Mutating a minibinder against a cyclic nucleotide-binding domain

The target is a cyclic nucleotide-binding domain-containing protein from Geothermobacter hydrogeniphilus.

Target sequence: MMTSPADRISDLFYYLAEDDMAQLMSYFRFRHLPKGEILWREGEPSEFIAFVVSGKLEARKETEFKGKQVIIGVISDGSIVGDAAILDRRPVGATVLAMQDSALLCIAADDFDRLLEEQPILGMKLLKSMMLIMSTRMRHMAGRLAAIF

Starting binder: KNKKKKKKIFKYVKKVILLLQQVIDILAVEDEDDGSEEDAIAVLARKLNSATGEPLSLEDVKKIVKFLAKLALEAFEEAEEELDEFEEELES

The two are predicted to dock like this:
């Protein structure tokens, strides 16, 4: 059975009450990113955070050899892209593109700031969700490295 | 009062999110290594060597990885507690 977009979104924010989820979603825009399309290019201004609802993205950086890029990360469903750059407004550090048709929930940096200002309890819940997603990824990476050691 | 405390907590949580991202970036070696254990450790050693300016042994790399992961997860746990406590204050 195929998981619906609503089910995937609920999984991302599993600890939120239904009313909180509805209010939170009012700050996001759903975006479809077809396979092969670029979300942003290395060095562009950081303008939004994206939560991957479904799909697969790839982060790449330019090498010193012109025209050659190296893959520095794979971003799957249940992951975040753009979070650190938006928090400090640095230019994006890698080109991100879709490796397959992908569905994203996006929040603009200005809307993120307004959320934290206007609805601080809901904003705290979003910040906690971001930390939980990232800490889970950290634990998996550290666990995989510990298995090598 | 609450606005001032909110600003302090949000600033702290944003710093923890940035710390987590920085550690994730350091530890991210999966897609370049084709699954070789020694290649992953060599990539990590190169990243850490360029950041510290010191040649590092394999044991040094292992210690630094464990330290960074522990540091980041402890910071996450503190930030989570601060958010939970502040959320309770605002809801009371």
């Amino acid at each position: 059975m195929m998981t619906s977009p609503a089910d995937r979104i609920s999984d991302l924010f599993y600890y939120l009450a239904e009313d909180d989820m509805a209010q939170l979603m009012s700050y996001f825009r759903f975006r479809h990113l077809p396979k092969g399309e670029i979300l942003w290019r290395e060095g562009e201004p950081s303008e939004f955070i994206a939560f991957v609802v479904s799909g697969k993205l790839e982060a790449r950086k330019e090498t010193e050899f012109k025209g050659k890029q190296v893959i520095i990360g794979v971003i799957s469903d249940g992951s975040i892209v753009g979070d650190a750059a938006i928090l400090d407004r640095r230019p994006v550090g890698a080109t991100v593109l879709a490796m397959q048709d992908s569905a994203l929930l996006c929040i603009a940096a200005d809307d993120f700031d307004r959320l934290l200002e206007e609805q601080p309890i809901l904003g705290m819940k979003l910040l906690k969700s971001m930390m939980l997603i990232m800490s889970t990824r950290m634990r998996h990476m550290a666990g995989r490295l510990a298995a090598i050691f | 009062k609450n606005k001032k405390k909110k600003k302090k907590i949000f600033k702290y949580v944003k710093k923890v999110i940035l710390l987590l991202q920085q550690v994730i970036d350091i530890l991210a070696v999966e897609d370049e290594d084709d699954g070789s254990e020694e290649d992953a450790i060599a990539v990590l050693a190169r990243k850490l060597n360029s950041a510290t300016g010191e040649p590092l042994s394999l044991e040094d790399v292992k210690k630094i990885v464990k330290f960074l992961a522990k540091l980041a997860l402890e910071a996450f746990e503190e930030a989570e507690e601060e958010l939970d406590e502040f959320e309770e204050e605002l809801e009371s």

All structures and outcomes here are a model's predictions, and none has been verified by measurement.

1. E87I changes a glutamate in the binder's third helix that lies against target Met124. The predicted effect on binding is strongly favorable, and this mutant becomes the incumbent. Ile87 keeps Met124 and also reaches target Lys125. A branched hydrocarbon probably suits the methionine and the lysine's aliphatic stem better than a carboxylate, which is costly to shield from water.

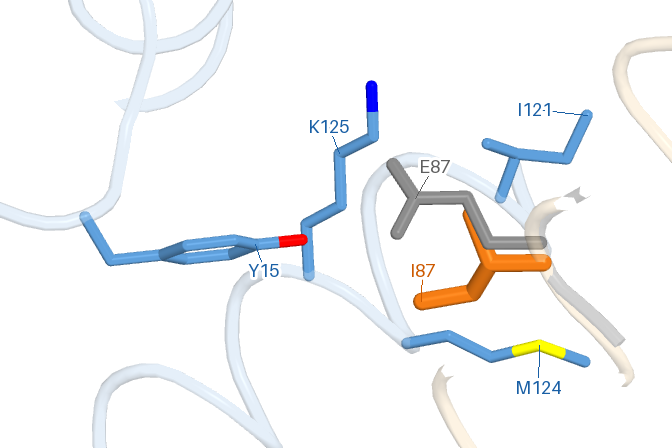
E87I beside target Ile121, Met124 and Lys125, with the old side chain gray, the new one orange and target residues blue. In every panel, a dashed line is a polar contact in that particular model; the description keeps to bonds found in a majority of the models.

2. E37D shortens a second-helix glutamate that touches target Ile148. The mutant's computed affinity is maintained, so the incumbent stays. Asp37 retains that contact and adds a salt bridge to target Arg144. An exposed ion pair competes with water, which may be why it earns nothing.

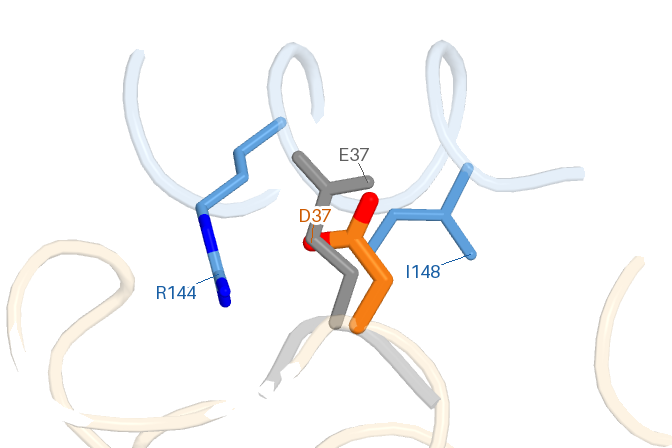
E37D with target Arg144 and Ile148.

3. E30V replaces a binder loop residue that forms a salt bridge with target Arg144. The binder's modelled hold on the target is essentially unchanged, and the mutation is not kept. Val30 only grazes target Val74 and Arg144. In this background, the bridge appears dispensable.

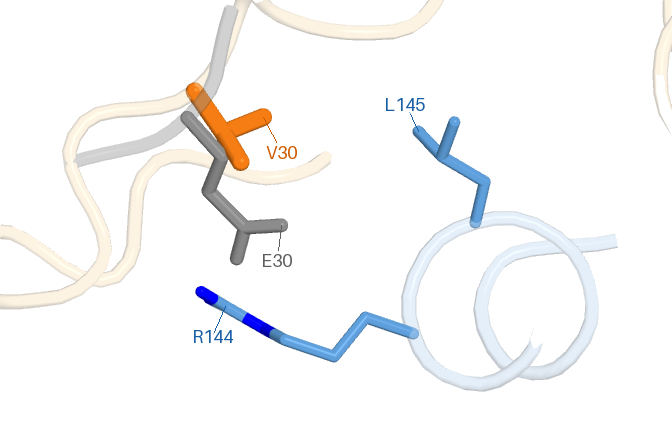
E30V with target Arg144 and Leu145.

4. L20F enlarges a first-helix leucine that sits against target Met131, Met134 and Met138. This swap is predicted to weaken binding greatly and is dropped. Phe20 touches Met134, Ser135 and Met138 but leaves Met131. Binder Val16 also loses Met131, and binder Ile17 loses target Leu127 and Met130. The rigid ring probably disturbs the close fit of its neighbors.

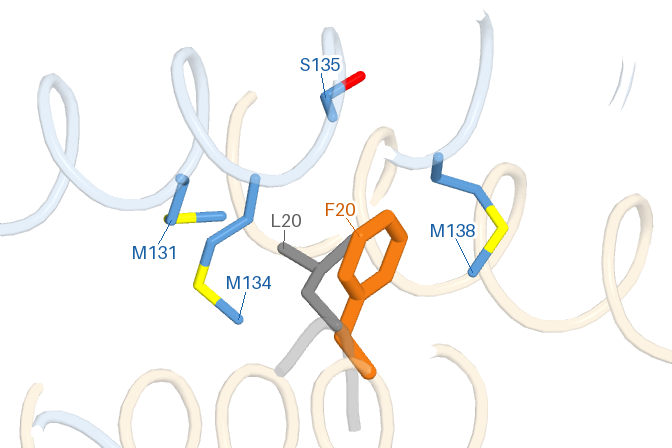
L20F among target Met131, Met134, Ser135 and Met138.

5. I17P alters a first-helix isoleucine nestled among target Leu87, Leu127, Met130, Met131 and Met134. The computed effect on binding is strongly unfavorable, and the incumbent stands. The model cannot place this mutant reliably, so its contacts are unknown. Proline lacks the amide hydrogen a helix needs, and likely distorts the backbone while giving up isoleucine's hydrophobic reach.

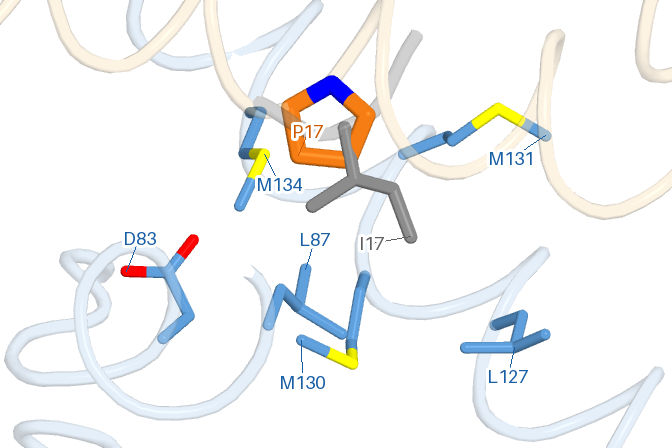
I17P, laid onto the earlier design's pose, with target Leu87, Leu127, Met130, Met131 and Met134.

6. K47Y replaces a second-helix lysine that hydrogen-bonds to the backbone of target Ile72. Predicted affinity decreases sharply, so the mutant is set aside. Tyr47 rests on target Val70 instead. The binder's loop gains contacts with target Ile71, but binder Ala28 loses its backbone hydrogen bond to target Val74. Trading the lysine's polar anchor for a bulky ring may shift this edge of the interface.

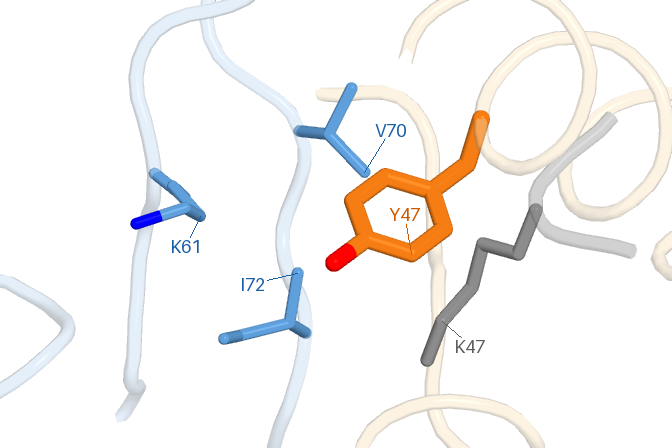
K47Y with target Lys61, Val70 and Ile72.

7. E37A trims the binder glutamate next to target Ile148 down to a methyl group. The modelled hold stays about the same, as does the incumbent. Ala37 still touches Ile148, although binder Leu44 loses target Leu145. With glutamate, aspartate and alanine performing alike, neither charge nor length seems important here.

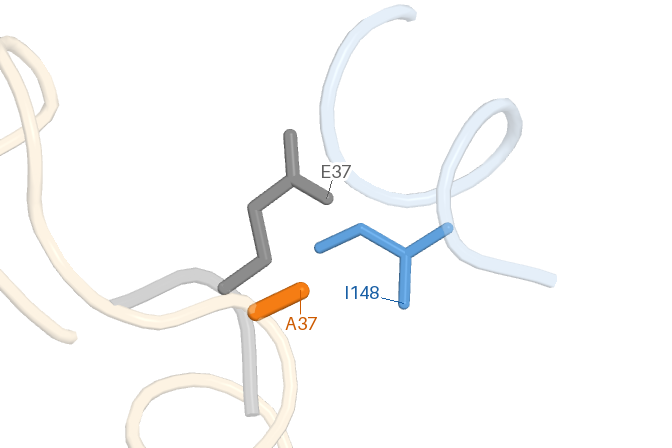
E37A with target Ile148.

8. D25E lengthens a first-helix aspartate that just brushes target Ile72. The change weakens predicted binding and is discarded. Glu25 finds no lasting partner. Elsewhere, binder Ile17, Leu20 and Gln21 lose target Leu127, Met131 and Asp83, respectively, and binder Glu91 approaches the like-charged target Asp20. A small shift in pose could be responsible, but the local contacts do not explain it.

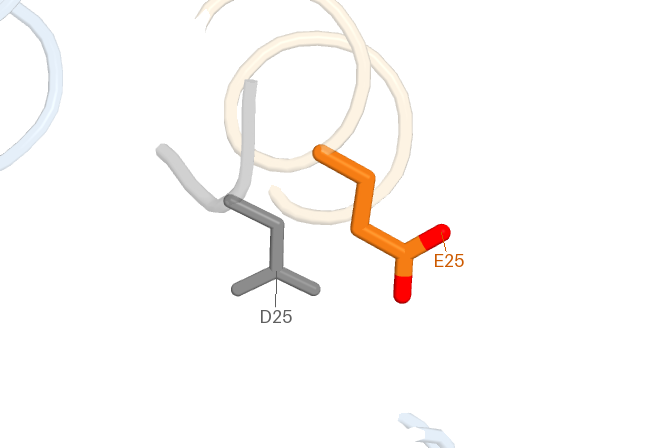
D25E, with no target residue close enough to draw.

9. L18V shrinks a first-helix leucine touching target Ala84, Leu87 and Asp88. The computed effect on binding is about nil, and the incumbent remains. Val18 reaches the same residues, which suggests that leucine's extra length is unnecessary. A few contacts disappear elsewhere, including the salt bridge from binder Asp33 to target Lys56, at no evident net cost.

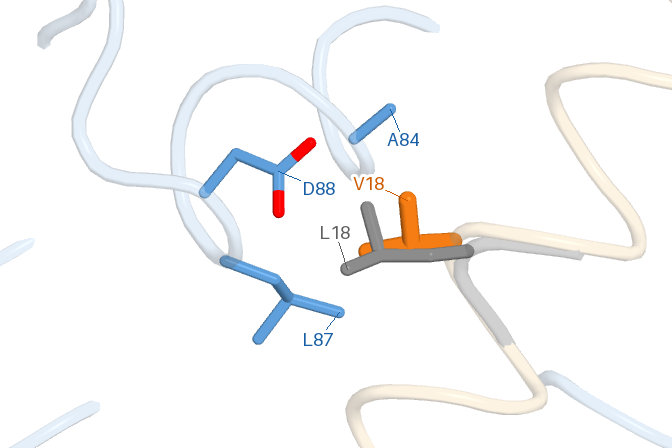
L18V with target Ala84, Leu87 and Asp88.

10. V43E puts a charge on a second-helix position that has no consistent contact with the target. Predicted affinity increases, and this mutant, which also carries E87I, becomes the incumbent. Glu43 does not engage the target either, so the benefit is presumably indirect, perhaps because glutamate favors a helix more than valine does. Binder Glu32 gains a backbone hydrogen bond to target Arg144, and binder Ile41 and Val65 gain target Leu145 and Ala142, respectively. Binder Leu27 and Ala28 give up contacts in the rearrangement.

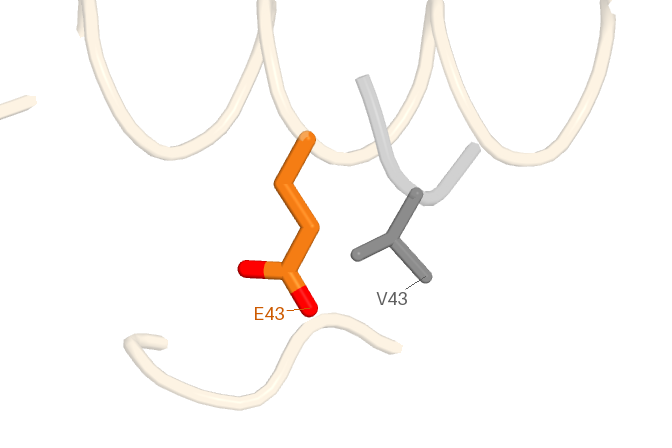
V43E, with no target residue near enough to be shown.

11. L20F is now made in the new incumbent, where binder Leu20 contacts target Met131 and Met134. The modelled hold loosens greatly, and leucine stays. Phe20 touches Met134 and Met138 but again leaves Met131, as does binder Val16, while binder Phe10 loses target Pro120 and Met124. Gains elsewhere do not compensate. In both backgrounds, the ring appears to unseat the first helix.

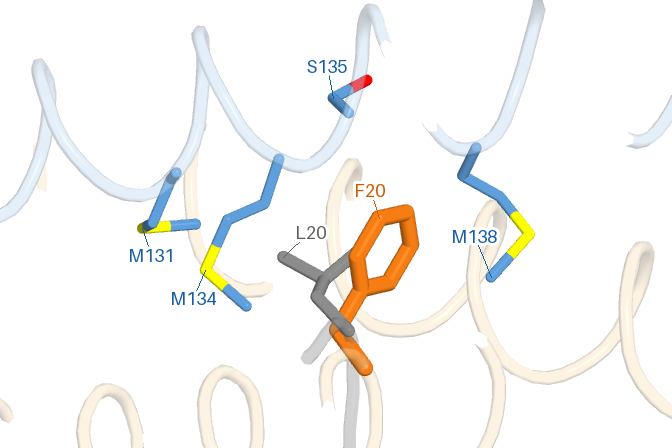
L20F in the V43E background, with target Met131, Met134, Ser135 and Met138.

12. K62Y replaces a third-helix lysine lying against target Ala146. The substitution is predicted to weaken binding severely and is not carried forward. Tyr62 keeps Ala146 and adds target Phe149, but binder Lys66 loses Ala146, binder Ala69 loses target Met138, and the salt bridge from binder Glu80 to target Lys128 breaks. The new aromatic contact seems to come at the expense of the helix's overall seating.

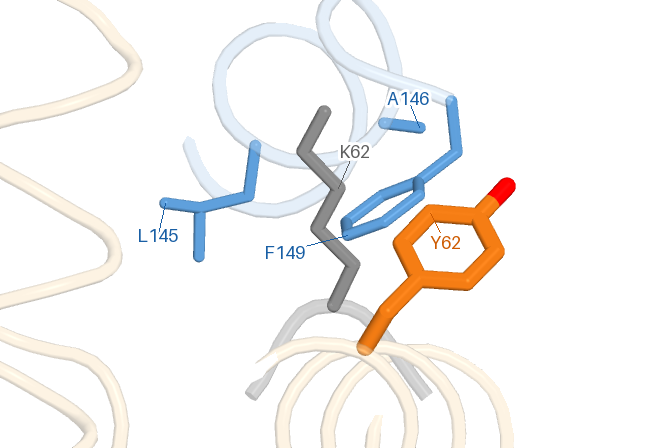
K62Y with target Leu145, Ala146 and Phe149.

13. E30V is tried in the current incumbent, where binder Glu30 touches target Ile71 and Val74 and sits near the like-charged target Glu58. The predicted effect on binding is unfavorable, so glutamate stays. Val30 lies against target Leu145 instead. Binder Asp31 and Glu32 lose their backbone hydrogen bonds to target Arg144, and Glu32 loses its salt bridge to target Arg137. The mutation was neutral before V43E, so the cost probably comes from disrupting the loop's newer arrangement, outweighing any relief of charge repulsion.

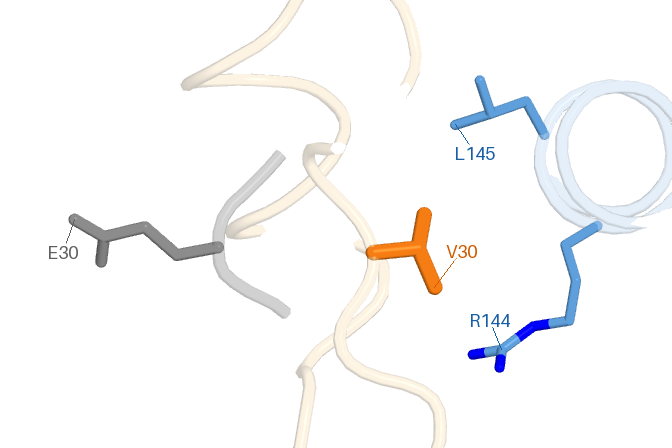
E30V with target Arg144 and Leu145, the old binder laid onto the new pose.

14. V13A reduces a first-helix valine that meets target Leu127 and Met131. Computed affinity is maintained, and the incumbent is retained. Ala13 keeps only Leu127, and binder Glu80 loses its salt bridge to target Lys128. Alanine's strong helical preference may offset the lost packing.

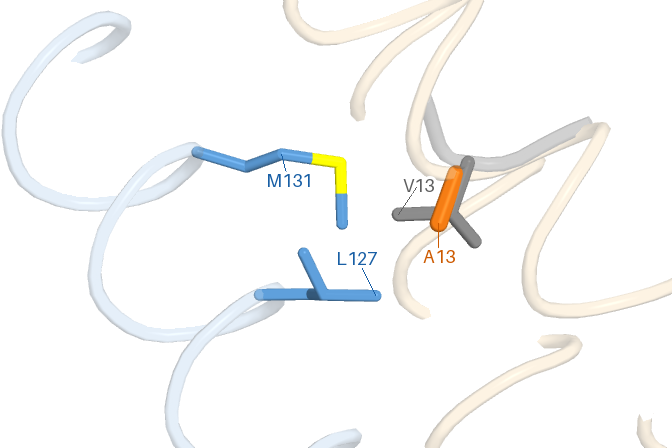
V13A with target Leu127 and Met131.

15. L18A cuts back the binder leucine that touches target Ala84, Leu87 and Asp88. The predicted hold is about unchanged, and the mutation is not adopted. Ala18 merely skims Leu87, while other contacts come and go across the interface. Together with L18V, this suggests that position 18 contributes little despite touching the target.

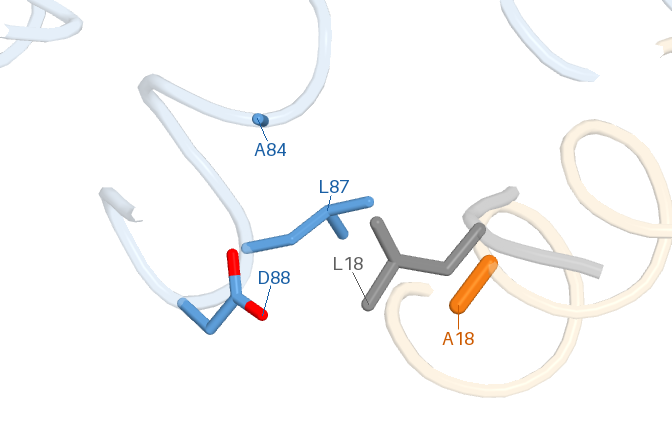
L18A with target Ala84, Leu87 and Asp88.

The best design overall is V43E/E87I, which has a confidently modelled interface and is predicted to bind far better than the starting binder.

Final binder: KNKKKKKKIFKYVKKVILLLQQVIDILAVEDEDDGSEEDAIAELARKLNSATGEPLSLEDVKKIVKFLAKLALEAFEEAEEELDEFIEELES

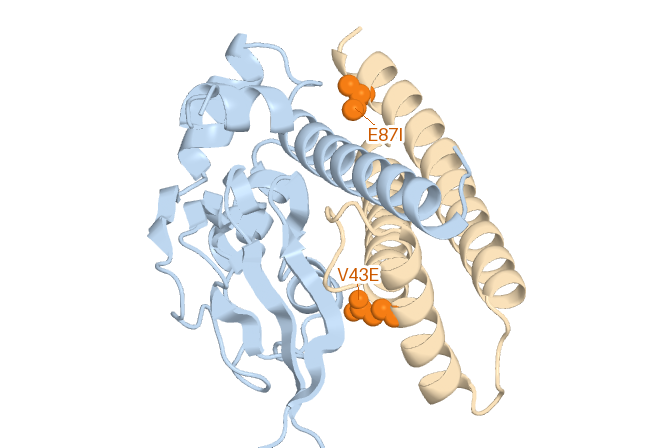
The final complex, with the target pale blue, the binder pale orange and the mutated side chains, Glu43 and Ile87, as orange spheres.

The predictions favor close hydrophobic packing along the target's methionine-rich helical surface, from Met124 through Met131 and Met134 to Met138. On the binder, that means isoleucine at position 17, leucine rather than phenylalanine at 20, and isoleucine rather than glutamate at 87. Binder Phe10, Ile24, Leu73, Phe76 and Leu83 also cover this surface, though their importance is untested.

Around that core, the favored binder is polar. It keeps Lys47, Lys62, Asp25 and, with Glu43 present, Glu30, whose loop engages target Arg137 and Arg144. Binder Glu77 pairs with target Arg139, Glu80 and Asp84 with target Lys128, and Glu91 with target Lys125, although no mutant tests these bridges directly. Binder positions 13, 18 and 37 each tolerate smaller side chains.

The predictions argue against proline at binder position 17 and against aromatic rings at 20, 47 and 62, where new local contacts come with losses elsewhere. They favor preserving the fit of whole helices, and checking a mutation again whenever its background changes.